Engineer: The target is a possible helicase from Nocardiaceae, perhaps just one domain of it: MWSDDDAPLPAITRTDSKRRRMLAEIAAYREQHGNALVPANYVNADGEQVGQWLYRAVKKWRADALPEDERRPLAALGVSPGPRPRGPRTAA

The starting nanobody, numbered sequentially along its chain, is: QVQLVESGGGLVQAGGSLRLSCGASGTIFNKIFQGWYRQASGKQRELVASITENGNTNYADSVKGRFTISRDNAKNTVYLQMNSLKPEDTAVYYCKAIALYDDDVEEYWGQGTQVTVSS

Structure prediction before any mutation:
């Protein structure tokens, strides 16, 4: 996945550019709402699925699969993996 | 070490306009959020307008349609255009920047500029 609009980022992967944009949206959400509880269906003005991105990051965090350099900025913005996991709604 | 500096505040009659500017004493890299806040006497500081790294803006309901945030990346400056000013807009206005620095989030505040709107 990539975007031609980000052509002036020669030394940085497109994943790092997207991560910075998502962190910016989470920061804005916190400043507007007083918390970082971004709804899973939250979409920004450009149509980017910020809520789903954060949901996936938190899921990786709960599974000890999120690298420290990705966890630390989220924690600084007030995101946590939460002490209460989602209920087993899909118990098979 | 790096400080944000607001300018452009002052006394203005109701219905008038002001443009606030927010510069920095040095370079702040990787800014992800910039915003304007205000604090009226005896009240909590509130977010008035914001702009993210990708250019998305947001406004408090009380100023929507009257205030416009913008930035000039070449001058490293953020602006707040304030039109149709009302006495209830009287406050100290602060700018804020949030940046990613190494593994941390850094927050920068200005010292504030007074805006007084007379009836």
């Amino acid at each position: 996945m990539w975007s031609d609009d980000d052509a002036p980022l020669p030394a940085i992967t497109r994943t790092d550019s997207k991560r910075r944009r998502m962190l910016a949206e989470i920061a804005a959400y916190r400043e507007q709402h007083g918390n970082a509880l971004v709804p899973a269906n939250y979409v920004n003005a450009d149509g980017e699925q910020v809520g789903q991105w954060l949901y996936r990051a938190v899921k990786k965090w709960r599974a000890d699969a999120l690298p420290e350099d990705e966890r630390r900025p989220l924690a600084a913005l007030g995101v946590s993996p939460g002490p209460r996991p989602r209920g087993p709604r899909t118990a098979a | 070490q790096v400080q944000l500096v607001e300018s452009g505040g002052g006394l203005v009659q109701a219905g008038g306009s002001l443009r606030l500017s927010c510069g920095a004493s040095g370079t702040i890299f990787n800014k992800i959020f910039q915003g304007w806040y205000r604090q009226a006497s005896g009240k909590q500081r509130e977010l008035v307008a914001s702009i993210t790294e990708n250019g998305n803006t947001n406004y408090a309901d009380s100023v929507k349609g009257r205030f416009t945030i913008s930035r000039d990346n070449a001058k490293n400056t953020v602006y707040l255009q304030m039109n149709s000013l009302k006495p209830e807009d009287t406050a100290v206005y602060y700018c804020k920047a949030i940046a990613l620095y190494d593994d941390d989030v850094e927050e920068y505040w200005g010292q504030g500029t007074q805006v007084t709107v007379s009836s």

Analyst: All structures and outcomes here are computed predictions, not laboratory measurements.

Engineer: The first variant is I32W+I98L. The binder's I32, in CDR1, rests against target L23 and A24, and I98, in CDR3, against target E31. Is that favourable or unfavourable for binding?

Analyst: Strongly unfavourable, the prediction says. No reliable complex emerges, so there are no new contacts to read. Tryptophan may crowd the helix, but either replacement could be responsible. The starting design remains the template.

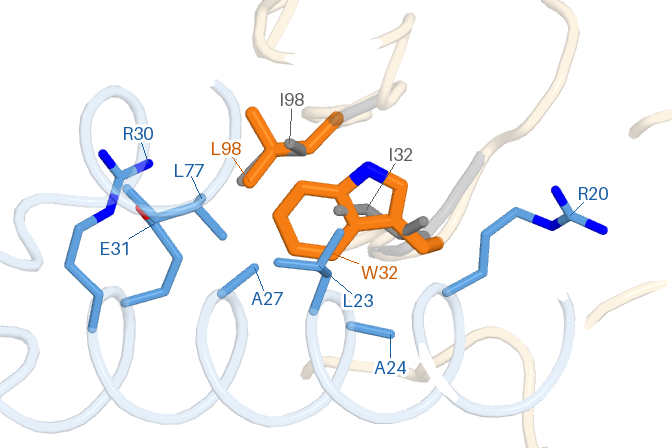
I32W+I98L laid onto the template's pose near target L23, A24 and E31, with old side chains gray, new ones orange and target residues blue. Each close-up shows one of several predicted models, with close polar atoms joined by dashes; the text counts only contacts that most of the models share.

Engineer: In CDR2, N54 only skirts target R21, E25, N44, D46 and E48, while I98 meets target E31. Does N54F+I98Q compromise binding relative to the template?

Analyst: Yes, it is predicted to compromise it severely, and the binder's placement becomes uncertain. Phenylalanine may suit such polar surroundings poorly, or glutamine may fail to reproduce isoleucine's packing.

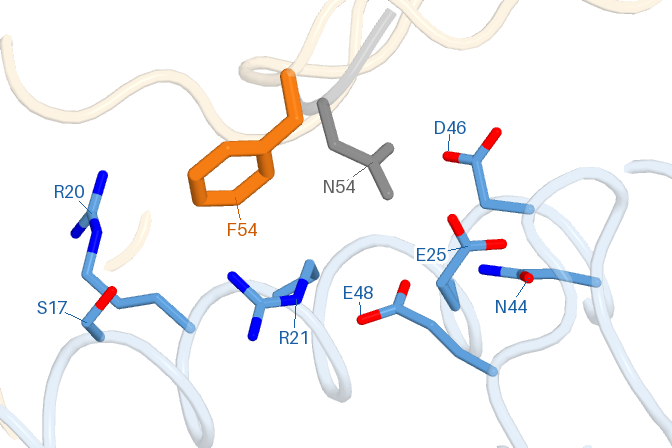
N54F with target R21, E25, N44, D46 and E48.

Engineer: D104, in CDR3, forms a salt bridge with target R72. Does D104W make this a better binder?

Analyst: No, it's predicted to be about the same. The bridge disappears and tryptophan merely grazes target P73, which suggests that this charge pair is dispensable. The template keeps D104.

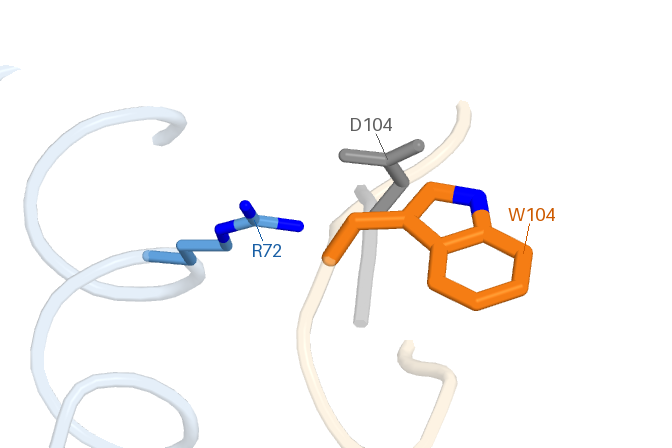
D104W beside target R72.

Engineer: Framework-adjacent N58, in CDR2, lies against target Q32. K96, in CDR3, packs and forms a salt bridge with target E31, close to the like-charged R30. Is N58S+K96L favourable or unfavourable?

Analyst: Very unfavourable in the model, which finds no dependable pose. Leucine cannot pair with the charge of E31, a plausible cause, though the shorter serine may also matter.

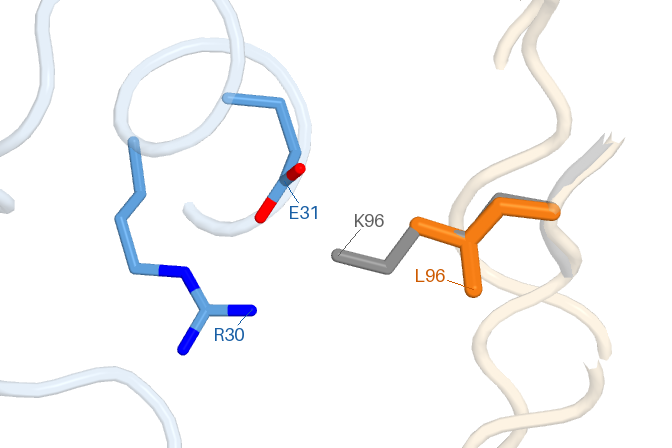
K96L laid onto the template's pose, with target R30 and E31.

Engineer: E107, in CDR3, makes a salt bridge with target R30 but also sits near the negative E31. Does E107F compromise binding?

Analyst: No, it's a predicted improvement, and it becomes the template. Phenylalanine lies against R30. An aromatic ring can pack along an arginine, and removing the acid probably relieves repulsion from E31. Together these seem to outweigh the lost bridge.

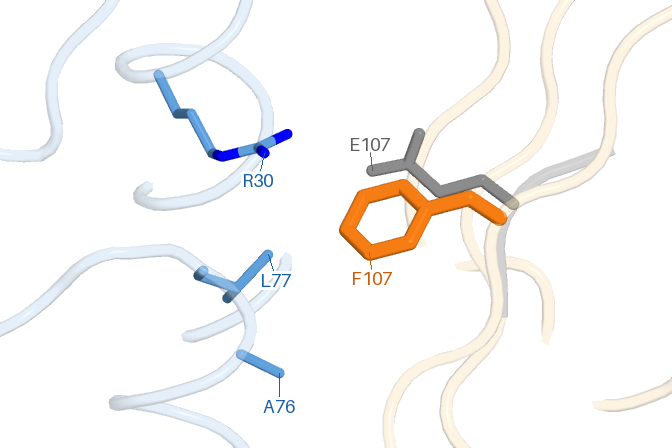
E107F with target R30, A76 and L77.

Engineer: Does N58I+I98H, altering the binder's contacts with target Q32 and E31 respectively, make a better binder?

Analyst: No, a far worse one by prediction, with no trustworthy docking. Leucine, glutamine and histidine at binder position 98 have each accompanied that result. Isoleucine's shape may matter there, but a second replacement clouds every case.

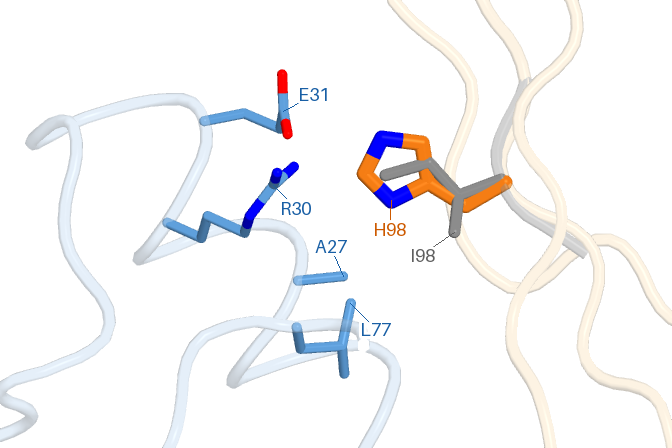
I98H laid onto the template's pose, with target A27, R30, E31 and L77.

Engineer: V105, in CDR3, nestles against target P73, A76 and L77. Is V105K favourable or unfavourable?

Analyst: Heavily unfavourable, as computed, and the model cannot settle on a complex. This replacement stands alone, so the effect belongs to position 105. Those target residues form a nonpolar patch, which probably cannot accommodate a long, charged lysine.

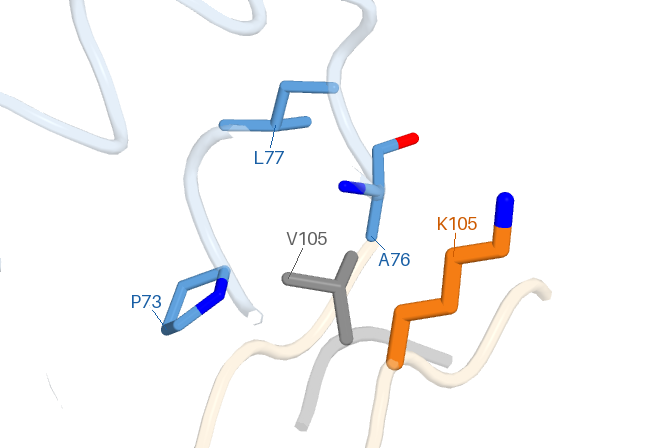
V105K laid onto the template's pose, with target P73, A76 and L77.

Engineer: I32 touches target L23 and A24, and D104 pairs with target R72. Does I32Y+D104Q compromise binding?

Analyst: Yes, the predicted loss is large. Tyrosine keeps L23 and A24 and reaches target R20, while glutamine hardly meets R72. Binder I98 gains target A27, but F33 loses it, and binder N56 loses its hydrogen bond to target E25. Since D104W was tolerated, I suspect the bulky tyrosine shifts the interface, though it isn't tested alone.

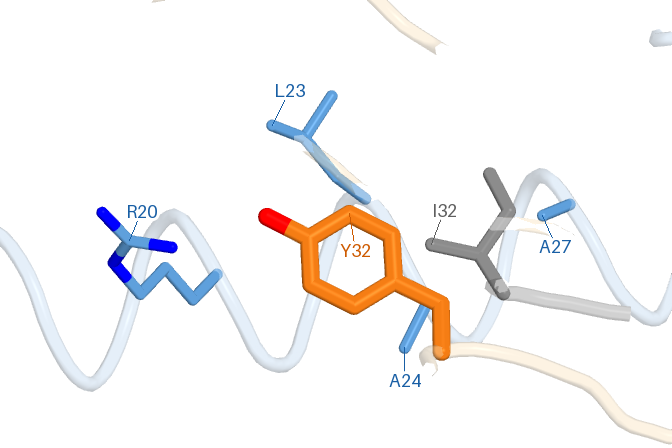
I32Y with target R20, L23, A24 and A27.

Engineer: The template's F107 lies against target R30. Does F107Y make it a better binder?

Analyst: No, a worse one is predicted. Tyrosine hydrogen-bonds to R30 and to the backbone of target A76, and binder K96 no longer sits close to R30. That all sounds helpful, so the contacts don't explain the loss. Perhaps shedding the hydroxyl's water costs more than the bonds return. F107 stays.

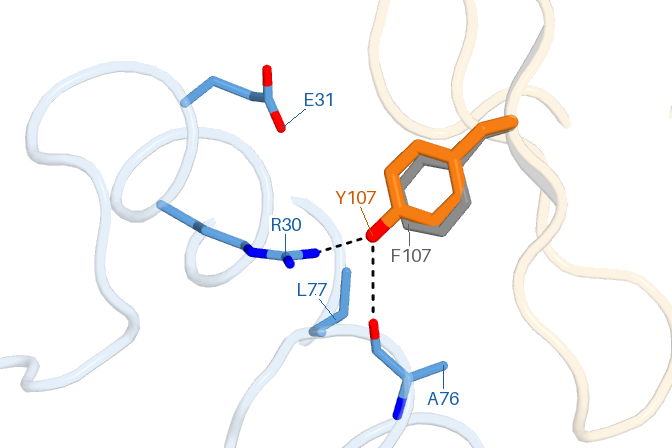
F107Y with target R30, E31, A76 and L77.

Engineer: In CDR2, T52 contacts target A24 and N58 contacts target Q32. Is T52Y+N58H favourable or unfavourable?

Analyst: Unfavourable, according to the prediction. Histidine retains Q32, while tyrosine leaves A24 to lie against target A28 and hydrogen-bond to Q32. Elsewhere, binder I32 loses target L23, F33 loses target A27, and N56 loses its bond to target E25. The larger side chains may be nudging the binder out of position on this helix.

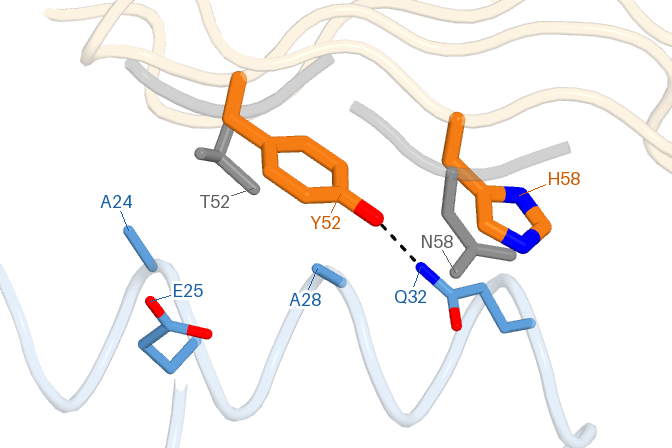
T52Y+N58H with target A24, E25, A28 and Q32.

Engineer: V105 covers target P73, A76 and L77, and F107 covers target R30. Does V105H+F107M compromise binding?

Analyst: Yes, drastically in the prediction, leaving no credible pose. Histidine brings polarity and bulk to the patch where lysine fared poorly, and methionine gives up the ring beside R30. Either could account for it.

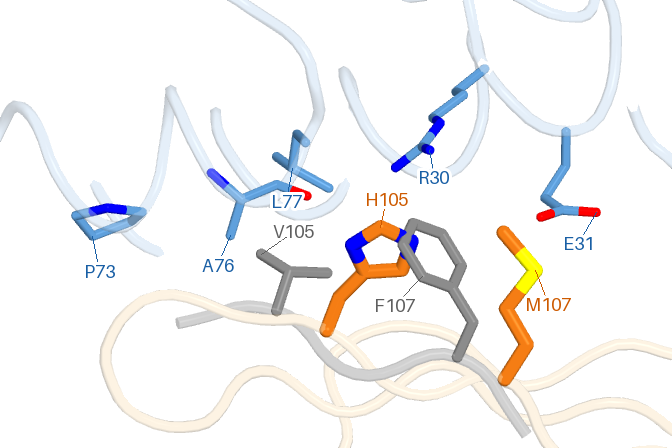
V105H+F107M with target R30, E31, P73, A76 and L77.

Engineer: N56, in CDR2, hydrogen-bonds to target E25. D103, in CDR3, touches target D69 and forms a salt bridge with target R72. Does N56R+D103S make a better binder?

Analyst: Yes, it's predicted to, and the template takes both. Arginine forms salt bridges with target E25 and D46 and rests on N44. Serine hydrogen-bonds to the D69 backbone and contacts D69 and target P73. The backbone of binder N30 gains a bond to target R20, while I32 loses target L23. A positive charge among acids may help, as may removing an acid from beside D69; this variant cannot separate them.

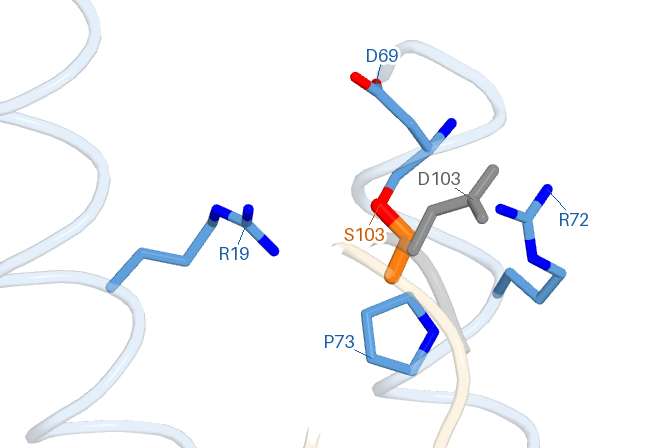
D103S with target R19, D69, R72 and P73.

Engineer: I32 now sits against target R20 and A24, with F107 still on target R30. Is I32V+F107L favourable or unfavourable?

Analyst: The model finds it markedly unfavourable. Valine keeps only A24, and leucine scarcely reaches R30. Binder S103 trades its contact with target P73 for a backbone hydrogen bond to R72. Both replacements shrink a side chain, so lost packing is a likely cause, although I can't divide the blame.

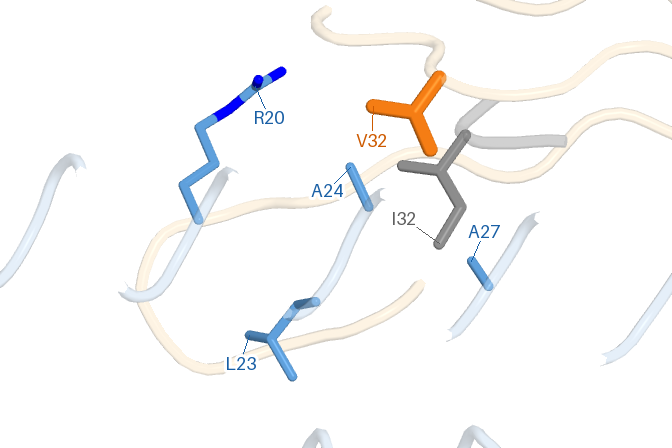
I32V with target R20, L23, A24 and A27.

Engineer: Back at V105, which sits on target P73, A76 and L77, does V105I compromise binding?

Analyst: No, its predicted binding roughly matches the template's. Isoleucine touches the same residues, though binder S103 slips off P73. With lysine and histidine in mind, the patch appears to prefer a compact, branched, nonpolar side chain, with no reward for extra length. Valine stays.

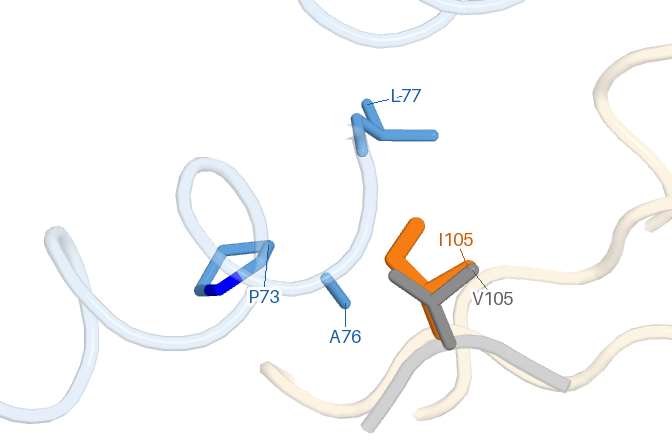
V105I with target P73, A76 and L77.

Engineer: In CDR1, N30 hydrogen-bonds through its backbone to target R20. T52 now just brushes target A28. Does N30G+T52I make a better binder?

Analyst: Yes, the prediction says it does, and this becomes the template. Glycine keeps the backbone bond, which needs no side chain, and isoleucine settles against target A24. Binder S103 gains a backbone bond to target R72 and loses P73. A moderate nonpolar side chain may fit that alanine better than threonine or bulky tyrosine, but glycine's flexibility could also contribute.

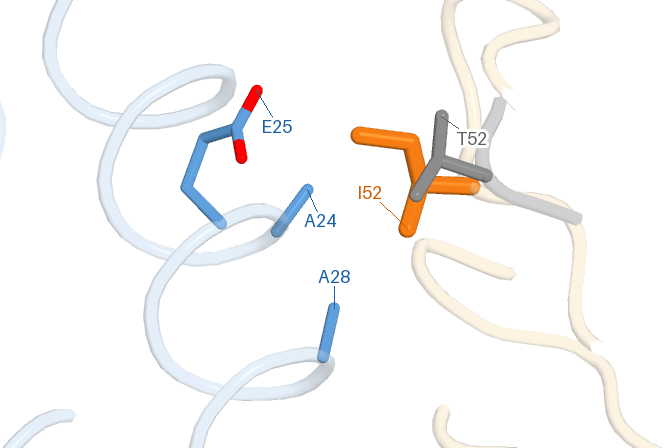
T52I with target A24, E25 and A28.

Engineer: With I52 resting on target A24, is I52V favourable or unfavourable?

Analyst: Neither; it looks neutral in the model. Valine still reaches A24, so isoleucine's extra carbon seems unnecessary. The template keeps I52.

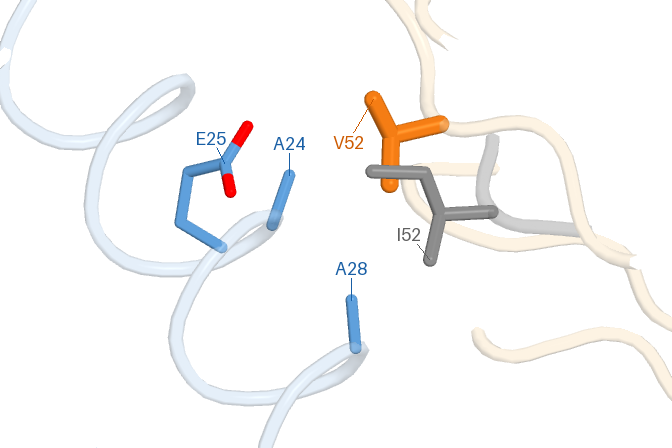
I52V with target A24, E25 and A28.

Engineer: R56 now has a salt bridge with target E25. Does R56Q compromise binding?

Analyst: No, predicted binding is about level, and R56 stays. Glutamine makes only glancing contact with target E25, N44 and A45, and binder I32 and E53 both lose their packing against target R20. The bridge therefore seems to add little. That hints that D103S drove the earlier paired gain, though serine is never tested alone.

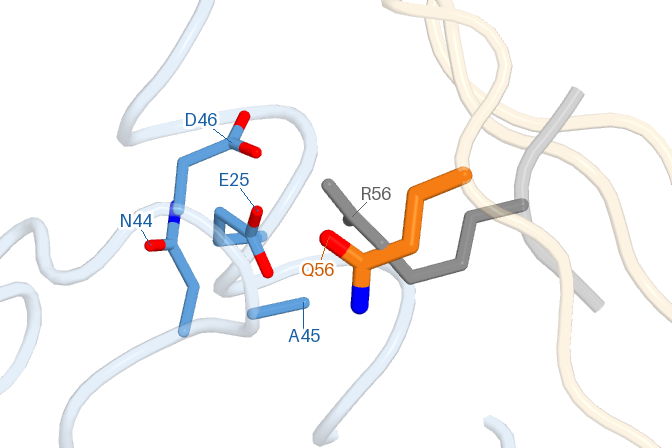
R56Q with target E25, N44, A45 and D46.

Engineer: Which design is best overall?

Analyst: It carries N30G+T52I+N56R+D103S+E107F, has a confidently modelled interface, and is predicted to bind far better than the start. Its sequence is: QVQLVESGGGLVQAGGSLRLSCGASGTIFGKIFQGWYRQASGKQRELVASIIENGRTNYADSVKGRFTISRDNAKNTVYLQMNSLKPEDTAVYYCKAIALYDSDVEFYWGQGTQVTVSS

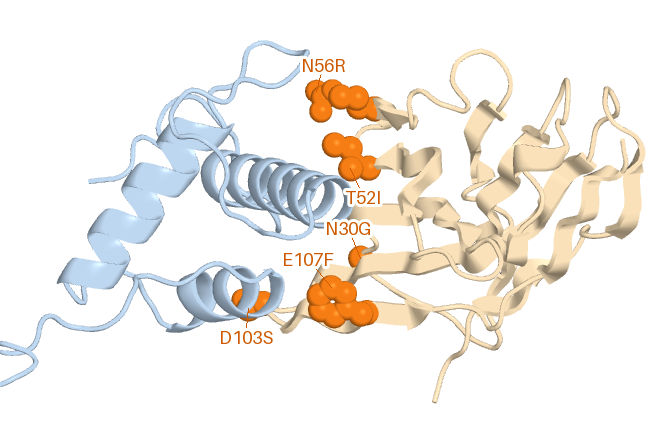
The whole final complex, with the target pale blue, the binder pale orange and side chains that differ from the start as orange spheres.

Engineer: What does this target want from a binder?

Analyst: The predictions favour close packing along the target's helices, at R20 to Q32 and D69 to L77. The firmest evidence is for valine or isoleucine at binder position 105, on the patch around target P73 and A76, and phenylalanine at 107, against target R30.

From paired replacements, they more tentatively favour keeping binder I32 by target R20 and A24, and K96 and I98 by target E31. They also lean towards isoleucine or valine at 52, over target A24, and serine at 103, beside target D69. Binder F33, Y37 and L47 also meet E31, and L100 meets target R20, L23 and P73, but none is varied.

The salt bridges from binder positions 56 and 104 each look optional. The predictions argue against lysine at 105, a glutamate or tyrosine at 107 and, less certainly, large aromatics at 32 or 52 and smaller side chains at 32 or 107.